# Nanobody changes against an HPA2-related acetyltransferase

The target was "Histone acetyltransferase HPA2 and related acetyltransferase".

Target sequence: MSTYYFVAASERFLTHTDRLEEVFQERLYNYSRAGKPIDFWLVKNPKFLQLDTFQLMISAIPSPTASIISTDEKFIEFLKLRLEFVVKGTFESKNSNSHAILTSIE

Starting nanobody, numbered sequentially like the target: EVQLVESGGGLVQPGGSLRLSCTASGMISDDDTMGWYRQAPGNQRELAATILNKRFKYYADSVKGRFTISRDKNTVYLQMNSLKPEDTAVYYCHLNPLDEGFEVGNYWGQGTQVTVSS

In silico complex, binder last:
């Protein structure tokens, strides 16, 4: 069982905001200097948001959705504060199913 | 199991260009991150460029404006222009899958040598 943290919004918002690009550039720069492996991903229309537990959360988000997913809770908290119009959540997954649920709807 | 096959390295003069390519064999997703690291003799391996979800591109300051990363399905490319002697390194293709069962950075190519010299 692994815990993922995420923010979600419309795909249009997440892919057209300079604020996310600035955050990613700074974060990746710091990871590179520290030798830290990348532990976050941008996922368009993630399968896990289709679960019943998230339906109310995403009901006000224009389709298609997108999410930034990480194992780093502090990074996701930072994203929630830095980005407007995103929602924040937590997802727990069994190790054997994580890829099939975390990835984009085909 | 994913395997990464790199090509495009070589010897060039300063100011020259090279294009690296790397193809992932096996099942990968657009959500997986691909990129290029490099390691010069005596230095730690450093991130040169990466592309997240085939869209967000990062470049190290030392290569920004000269290198261009792109991805088409399972293949990532690194176009290297205006090469300098300090770009001399072994360049490694990297795949960072979105999956809790993988260690971060657990898929690497064997590396391709890029040498920039008169």
């Amino acid at each position: 069982m692994s815990t993922y943290y995420f923010v979600a919004a419309s795909e249009r918002f997440l892919t057209h905001t300079d604020r996310l690009e600035e955050v990613f550039q700074e974060r990746l720069y710091n990871y590179s200097r520290a030798g830290k492996p990348i532990d976050f991903w941008l996922v368009k229309n993630p399968k896990f948001l289709q679960l019943d537990t998230f339906q109310l959360m995403i009901s006000a988000i224009p389709s298609p959705t997108a999410s930034i997913i990480s194992t780093d809770e502090k990074f996701i908290e930072f994203l929630k504060l830095r980005l407007e119009f995103v929602v924040k959540g937590t997802f727990e997954s069994k190790n054997s199913n994580s890829h099939a649920i975390l990835t984009s709807i085909e | 199991e994913v395997q990464l096959v790199e090509s495009g390295g070589g010897l060039v003069q300063p100011g020259g260009s090279l294009r690296l390519s790397c193809t992932a064999s096996g099942m990968i997703s657009d959500d997986d991150t691909m990129g290029w690291y490099r390691q010069a003799p005596g230095n730690q391996r450093e991130l040169a460029a990466t592309i997240l979800n085939k869209r967000f591109k990062y470049y190290a300051d030392s290569v920004k404006g000269r290198f261009t990363i792109s991805r088409d399905k399972n293949t990532v490319y690194l176009q290297m222009n205006s090469l300098k002697p300090e770009d001399t390194a072994v360049y490694y293709c990297h795949l960072n899958p979105l999956d809790e069962g993988f260690e971060v950075g657990n898929y690497w190519g064997q590396g391709t040598q890029v040498t920039v010299s008169s």

All structures and outcomes here were predictions of interface quality, untested by experiment.

## F56W, F102Y

The F56W/F102Y mutant scored below the starting design. In CDR2, the larger tryptophan stayed against target L20, F24 and L42 but left E21, and neighboring binder K57 lost its backbone hydrogen bond to target Q25. Position 102 in CDR3 made no lasting contact either way.

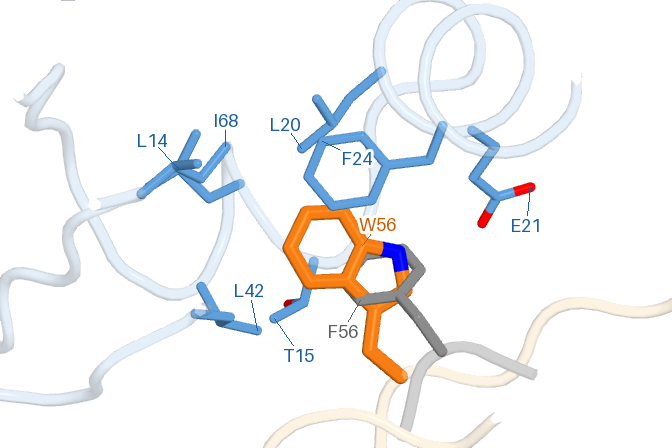
F56W near target L20, F24 and L42, with the old side chain gray, the new one orange and target residues blue. In every panel, a dashed line is a polar contact in that particular model; a bond that most other predictions lack is treated as absent in the text.

## L52V, Y58F

Together, L52V and Y58F were computed to be strongly unfavorable. No reliable complex emerged. These CDR2 residues had covered target F24 and F40, and Q25, L28 and Y29, respectively, so trimming both may have loosened the fit against a largely hydrophobic surface.

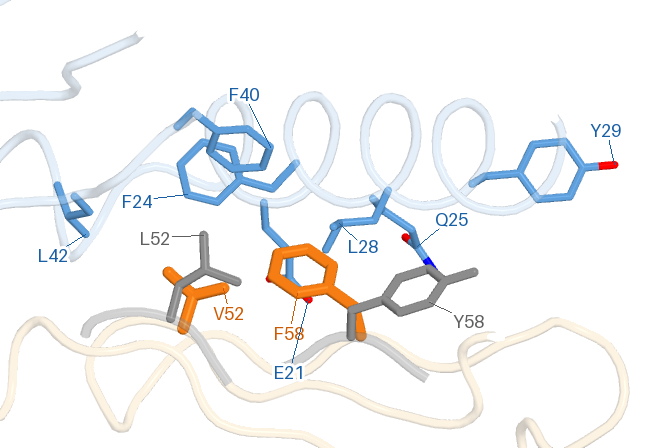
L52V and Y58F with target F24, Y29 and F40.

## D31N, L52I, R55V, F102Y

Combining D31N, L52I, R55V and F102Y scored above the start, and all four were carried forward. In CDR1, N31 kept target V43 and a hydrogen bond to S104, and traded a bond to the S104 backbone for one to the K44 backbone. Unlike aspartate, its amide can donate a hydrogen bond.

Binder I52 retained target F24 and F40, V55 touched target T15 without arginine's hydrogen bond, and Y102 reached target N95. Binder L47 and V104 also gained target L28 and W41, respectively. No single change could be credited.

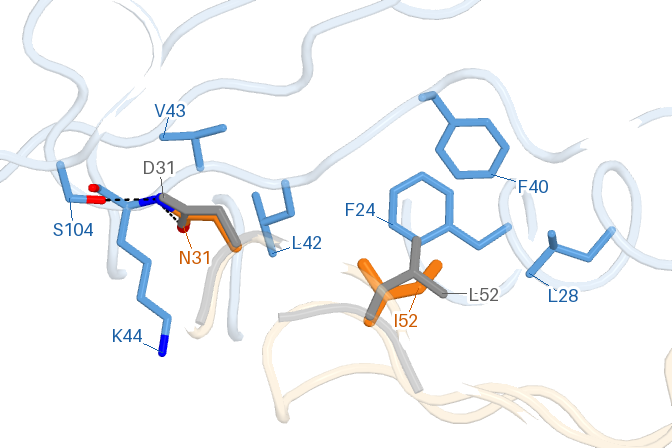
D31N and L52I with target F24, F40, K44 and S104.

## N31L, F56L

N31L with F56L scored far below the best design so far and could not be placed reliably. Leucine cannot reproduce the amide's hydrogen bonding near target K44 and S104, and at binder position 56 it offers less surface than phenylalanine to target L20, F24 and L42.

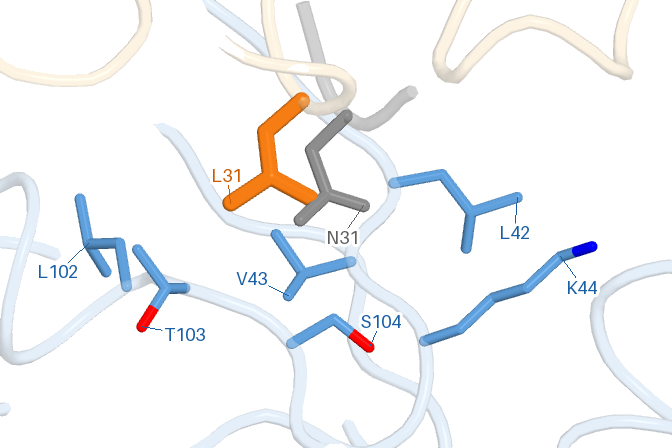
N31L beside target V43, K44 and S104.

## N53S, Y58F, D99Y, Y102H

The changes N53S, Y58F, D99Y and Y102H were computed to be unfavorable. In CDR2, the shorter S53 still bonded to the target L42 backbone but missed K44, while F58, lacking the hydroxyl, lost target Y29. In CDR3, Y99 exchanged target H99 for a backbone bond to Y4, and H102 left target N95. Binder K57 again lost its bond to target Q25.

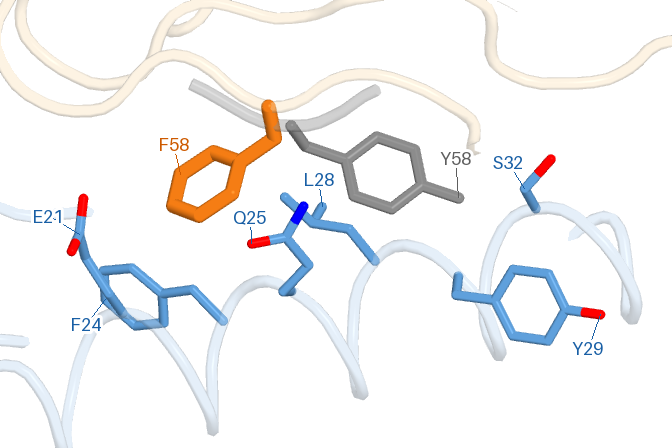
Y58F beside target Q25, L28 and Y29.

## N96G, P97N, G101Y, N106K

The CDR3 mutant N96G/P97N/G101Y/N106K scored far below the best design so far. Without a side chain, G96 kept its backbone bond to target W41 but lost the packing there and the bond to the I38 backbone. The other three positions only grazed the target, and the nanobody shifted.

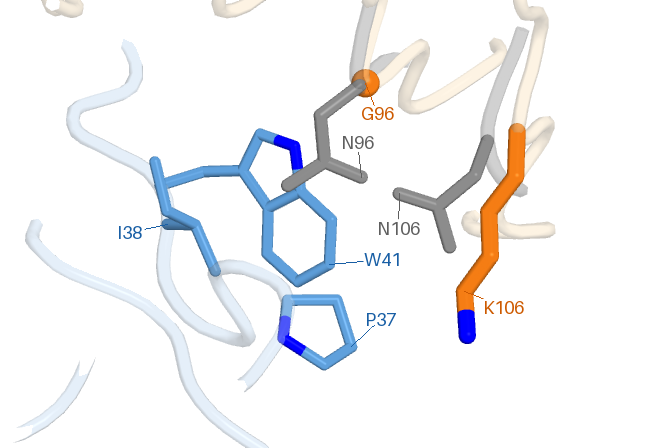
N96G and N106K near target P37, I38 and W41.

## T50R, Y58A, D99K, Y102K

The prediction for T50R, Y58A, D99K and Y102K was strongly unfavorable, with no dependable pose. Alanine removed the ring lying on target helix residues Q25, L28 and Y29. Added positive charge, or crowding by arginine where binder T50 had skimmed target L28 and I38, may also have mattered.

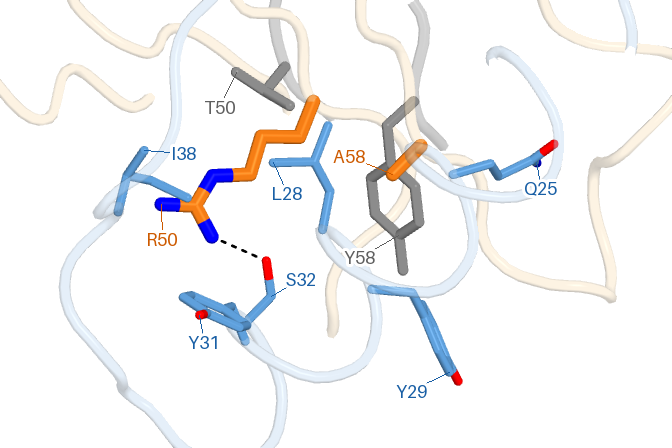
Y58A and T50R with target L28, Y29 and I38.

## T50S, Y58G, Y59P, Y102R

With T50S, Y58G, Y59P and Y102R, the nanobody scored far below the best design so far. G58 only brushed target Q25, R102 left target N95, and binder N31 and K57 each lost a hydrogen bond. Besides the missing ring, adjacent glycine and proline may have disturbed the CDR2 backbone.

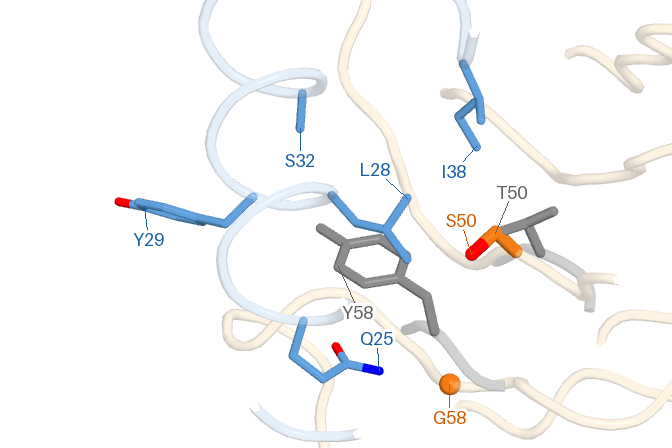
Y58G and T50S with target Q25, L28 and I38.

## N53V, F56L, D99F, Y102H

N53V, F56L, D99F and Y102H were computed to be highly unfavorable together. Nonpolar V53 gave up the hydrogen bond to the target L42 backbone, and L56 no longer reached that leucine. F99 retained target H99, but binder L47, I52 and V104 all lost hydrophobic contacts, suggesting a wider loosening.

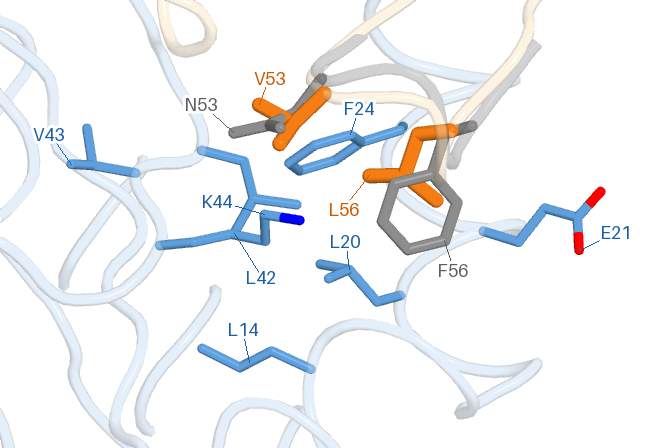
F56L and N53V around target F24, L42 and K44.

## T33N, K54D, V55G, V104A

The T33N/K54D/V55G/V104A mutant scored about level with the best design so far and was not kept. N33 in CDR1 bonded to the target F40 backbone, and the charge reversal at CDR2 position 54 made a salt bridge with target K44. The smaller G55 and A104 lost target T15 and W41, respectively, perhaps cancelling those gains.

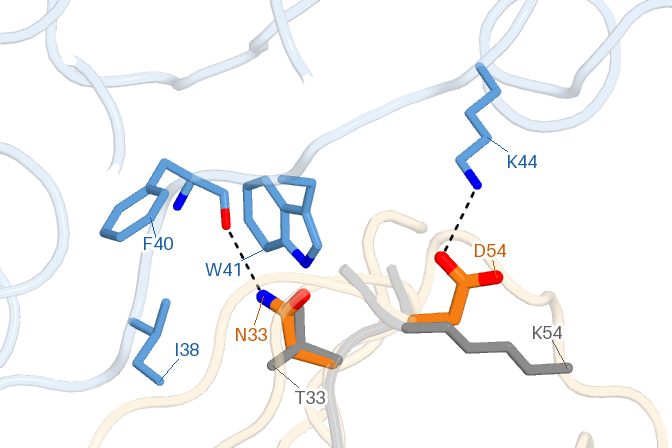
T33N and K54D with target F40 and K44.

## T50S, N53R, F56W, P97L

Introducing T50S, N53R, F56W and P97L was computed to be strongly unfavorable. R53 lost the bond to target L42 and put positive charge beside K44, a likely repulsion. W56 kept phenylalanine's partners, but the pose moved and binder N31 lost its bonds to target K44 and S104.

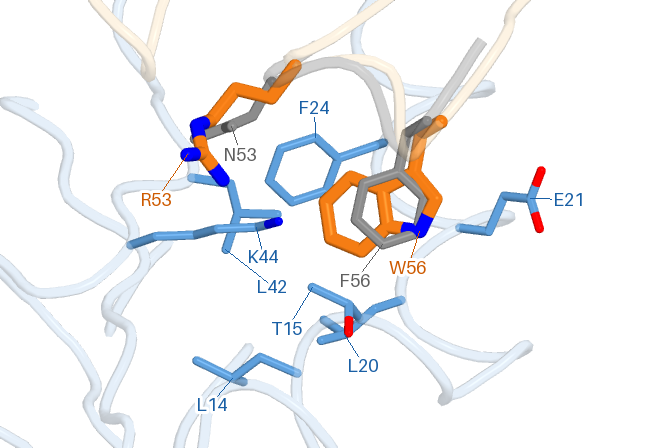
F56W and N53R with target F24, L42 and K44.

## T50S, Y58L, N96Q, Y102N

T50S, Y58L, N96Q and Y102N scored far below the best design so far. With no trustworthy complex, the cause stayed uncertain. Leucine removed the ring facing target Y29, and glutamine's extra methylene may have misplaced the amide beside target I38 and W41.

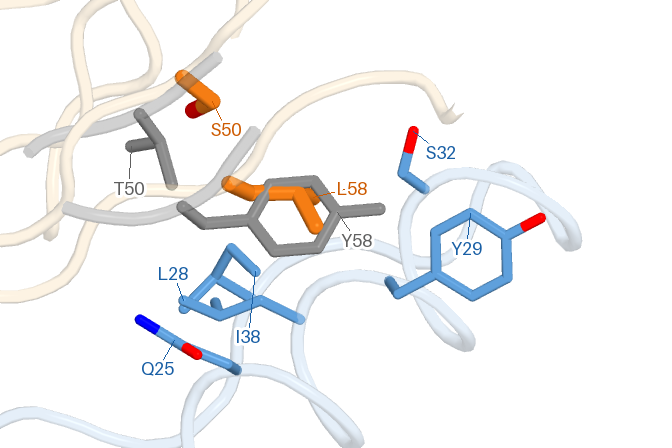
Y58L and T50S near target L28, Y29 and I38.

## N96W, E100M

The CDR3 pair N96W and E100M was computed to be very unfavorable. Bulky W96 rested on target I38 but lost the hydrogen bonds to I38 and W41, and both it and binder V104 came off target W41. Binder position 100 had little contact either way, making N96W the likelier cause.

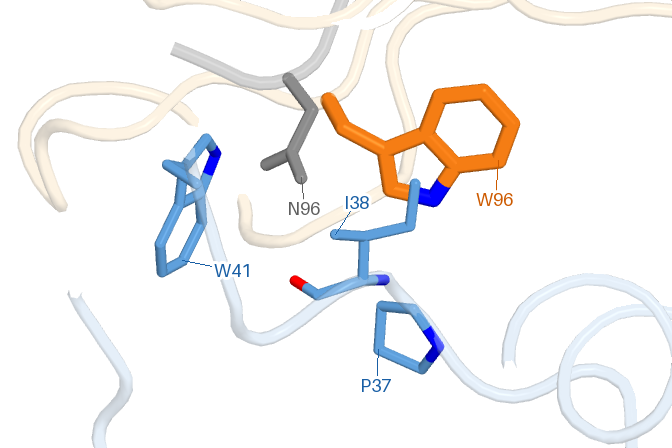
N96W beside target I38 and W41.

## F56W, P97S

F56W with P97S scored above the best design so far, and both changes were carried forward. W56, whose indole can donate a hydrogen bond, bonded to the target L14 backbone. It left target L42 and spread across L14 through T17 while keeping L20, E21 and F24.

S97 only grazed target W41, as proline had, but neighboring binder N96 gained a bond to the target F40 backbone. Tryptophan had not made these extra contacts in earlier mutants, so its value seemed to depend on context.

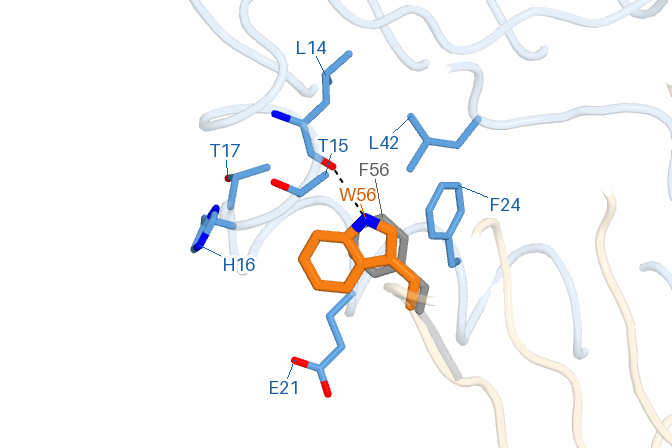
F56W with target L14, T15, H16, T17 and F24.

## Y58L, Y59W, L98I, E100D

Y58L, Y59W, L98I and E100D scored below the new best design so far. L58 traded target Y29 for F24, and I98 in CDR3 traded target L102 for I69. W59 made a backbone bond to target Q25 and D100 a salt bridge with target K47. These apparently did not offset the losses, which included binder W56's contact with target T17 and framework Q44's bond to target S32.

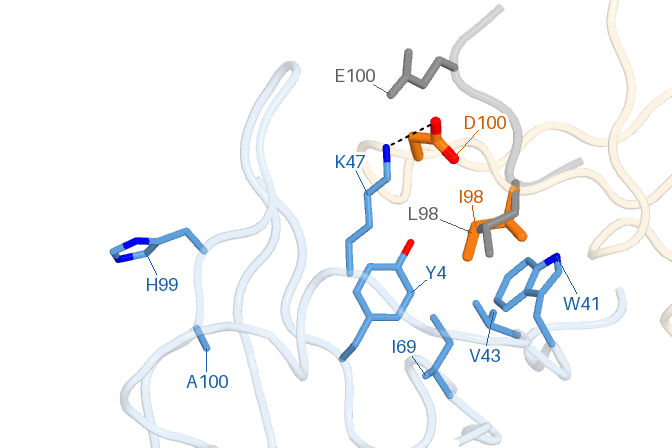
L98I and E100D with target W41, K47 and I69.

## N53E, Y58Q, G101R, Y102W

The N53E/Y58Q/G101R/Y102W mutant was computed to be strongly unfavorable. E53 gained a salt bridge with target K44, and W102 settled among target Y4, F48, I69, F91 and S93. However, E53 lost the bond to target L42, Q58 lost target Y29, and binder I52 left target F40. The established contacts seemed to matter more than the new patch.

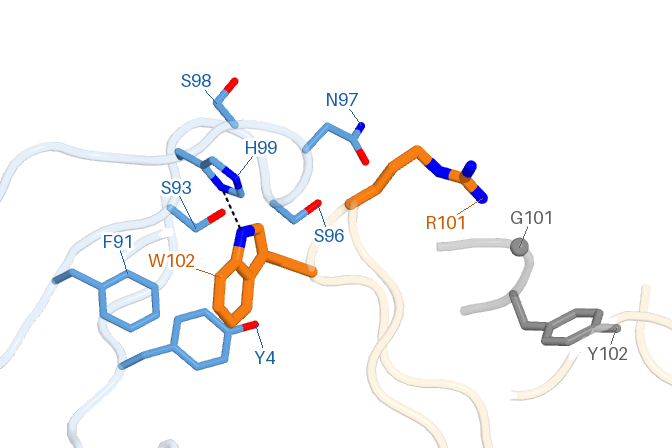
Y102W and G101R near target Y4, F91 and S96, with the old binder laid onto the new pose.

## N31D, W56F, E103V, V104A

Two reversions, N31D and W56F, joined by E103V and V104A, scored below the best design so far. D31 lost the bond to the target K44 backbone, and F56 withdrew from target L14 through T17 and returned to L42. Both losses fitted the removal of a hydrogen bond donor. In CDR3, V103 hardly engaged, while A104 kept target W41 and added a backbone bond to H99.

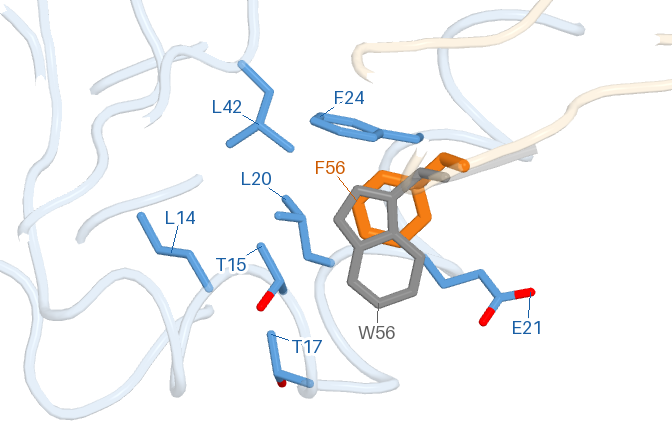
W56F with target L14, T17, F24 and L42.

## T33N, N106E

T33N with N106E was computed to be roughly neutral and was not kept. N33 again bonded to the target F40 backbone, while E106 kept target P37 but lost the bond to I38. The pose shifted, adding CDR1 bonds to target L102 and shedding framework contacts with target L28, S32 and R33, apparently an even exchange.

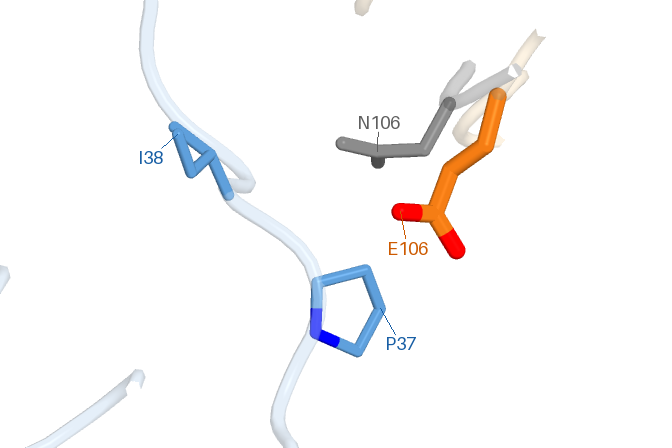
N106E beside target P37 and I38.

## The final design and what the predictions favored

The best design overall carried D31N, L52I, R55V, F56W, P97S and F102Y. It scored far above the start, with a confidently predicted interface.

Final sequence: EVQLVESGGGLVQPGGSLRLSCTASGMISDNDTMGWYRQAPGNQRELAATIINKVWKYYADSVKGRFTISRDKNTVYLQMNSLKPEDTAVYYCHLNSLDEGYEVGNYWGQGTQVTVSS

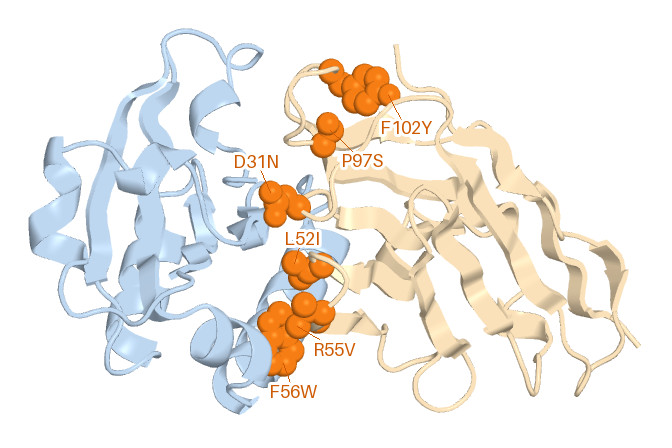
The final complex, with the target pale blue, the binder pale orange and side chains differing from the start as orange spheres.

The predictions favored a hydrophobic, aromatic CDR2 against the target's helical face: I52 on target F24 and F40, Y58 on target Q25, L28 and Y29, and W56 when it could reach target L14. They also favored asparagine at binder positions 31, 53 and 96, where compact amides suited the target backbone from I38 to K44. Aliphatic L98 and V104 in CDR3 covered target W41, while framework Q44 and L47 supported the helix contact.

Every mutant replacing binder N53, Y58 or N96 scored lower, although none of those changes was tested alone. The predictions argued against losing those side chains, placing positive charge beside target K44, or giving up established backbone hydrogen bonds for salt bridges and peripheral packing.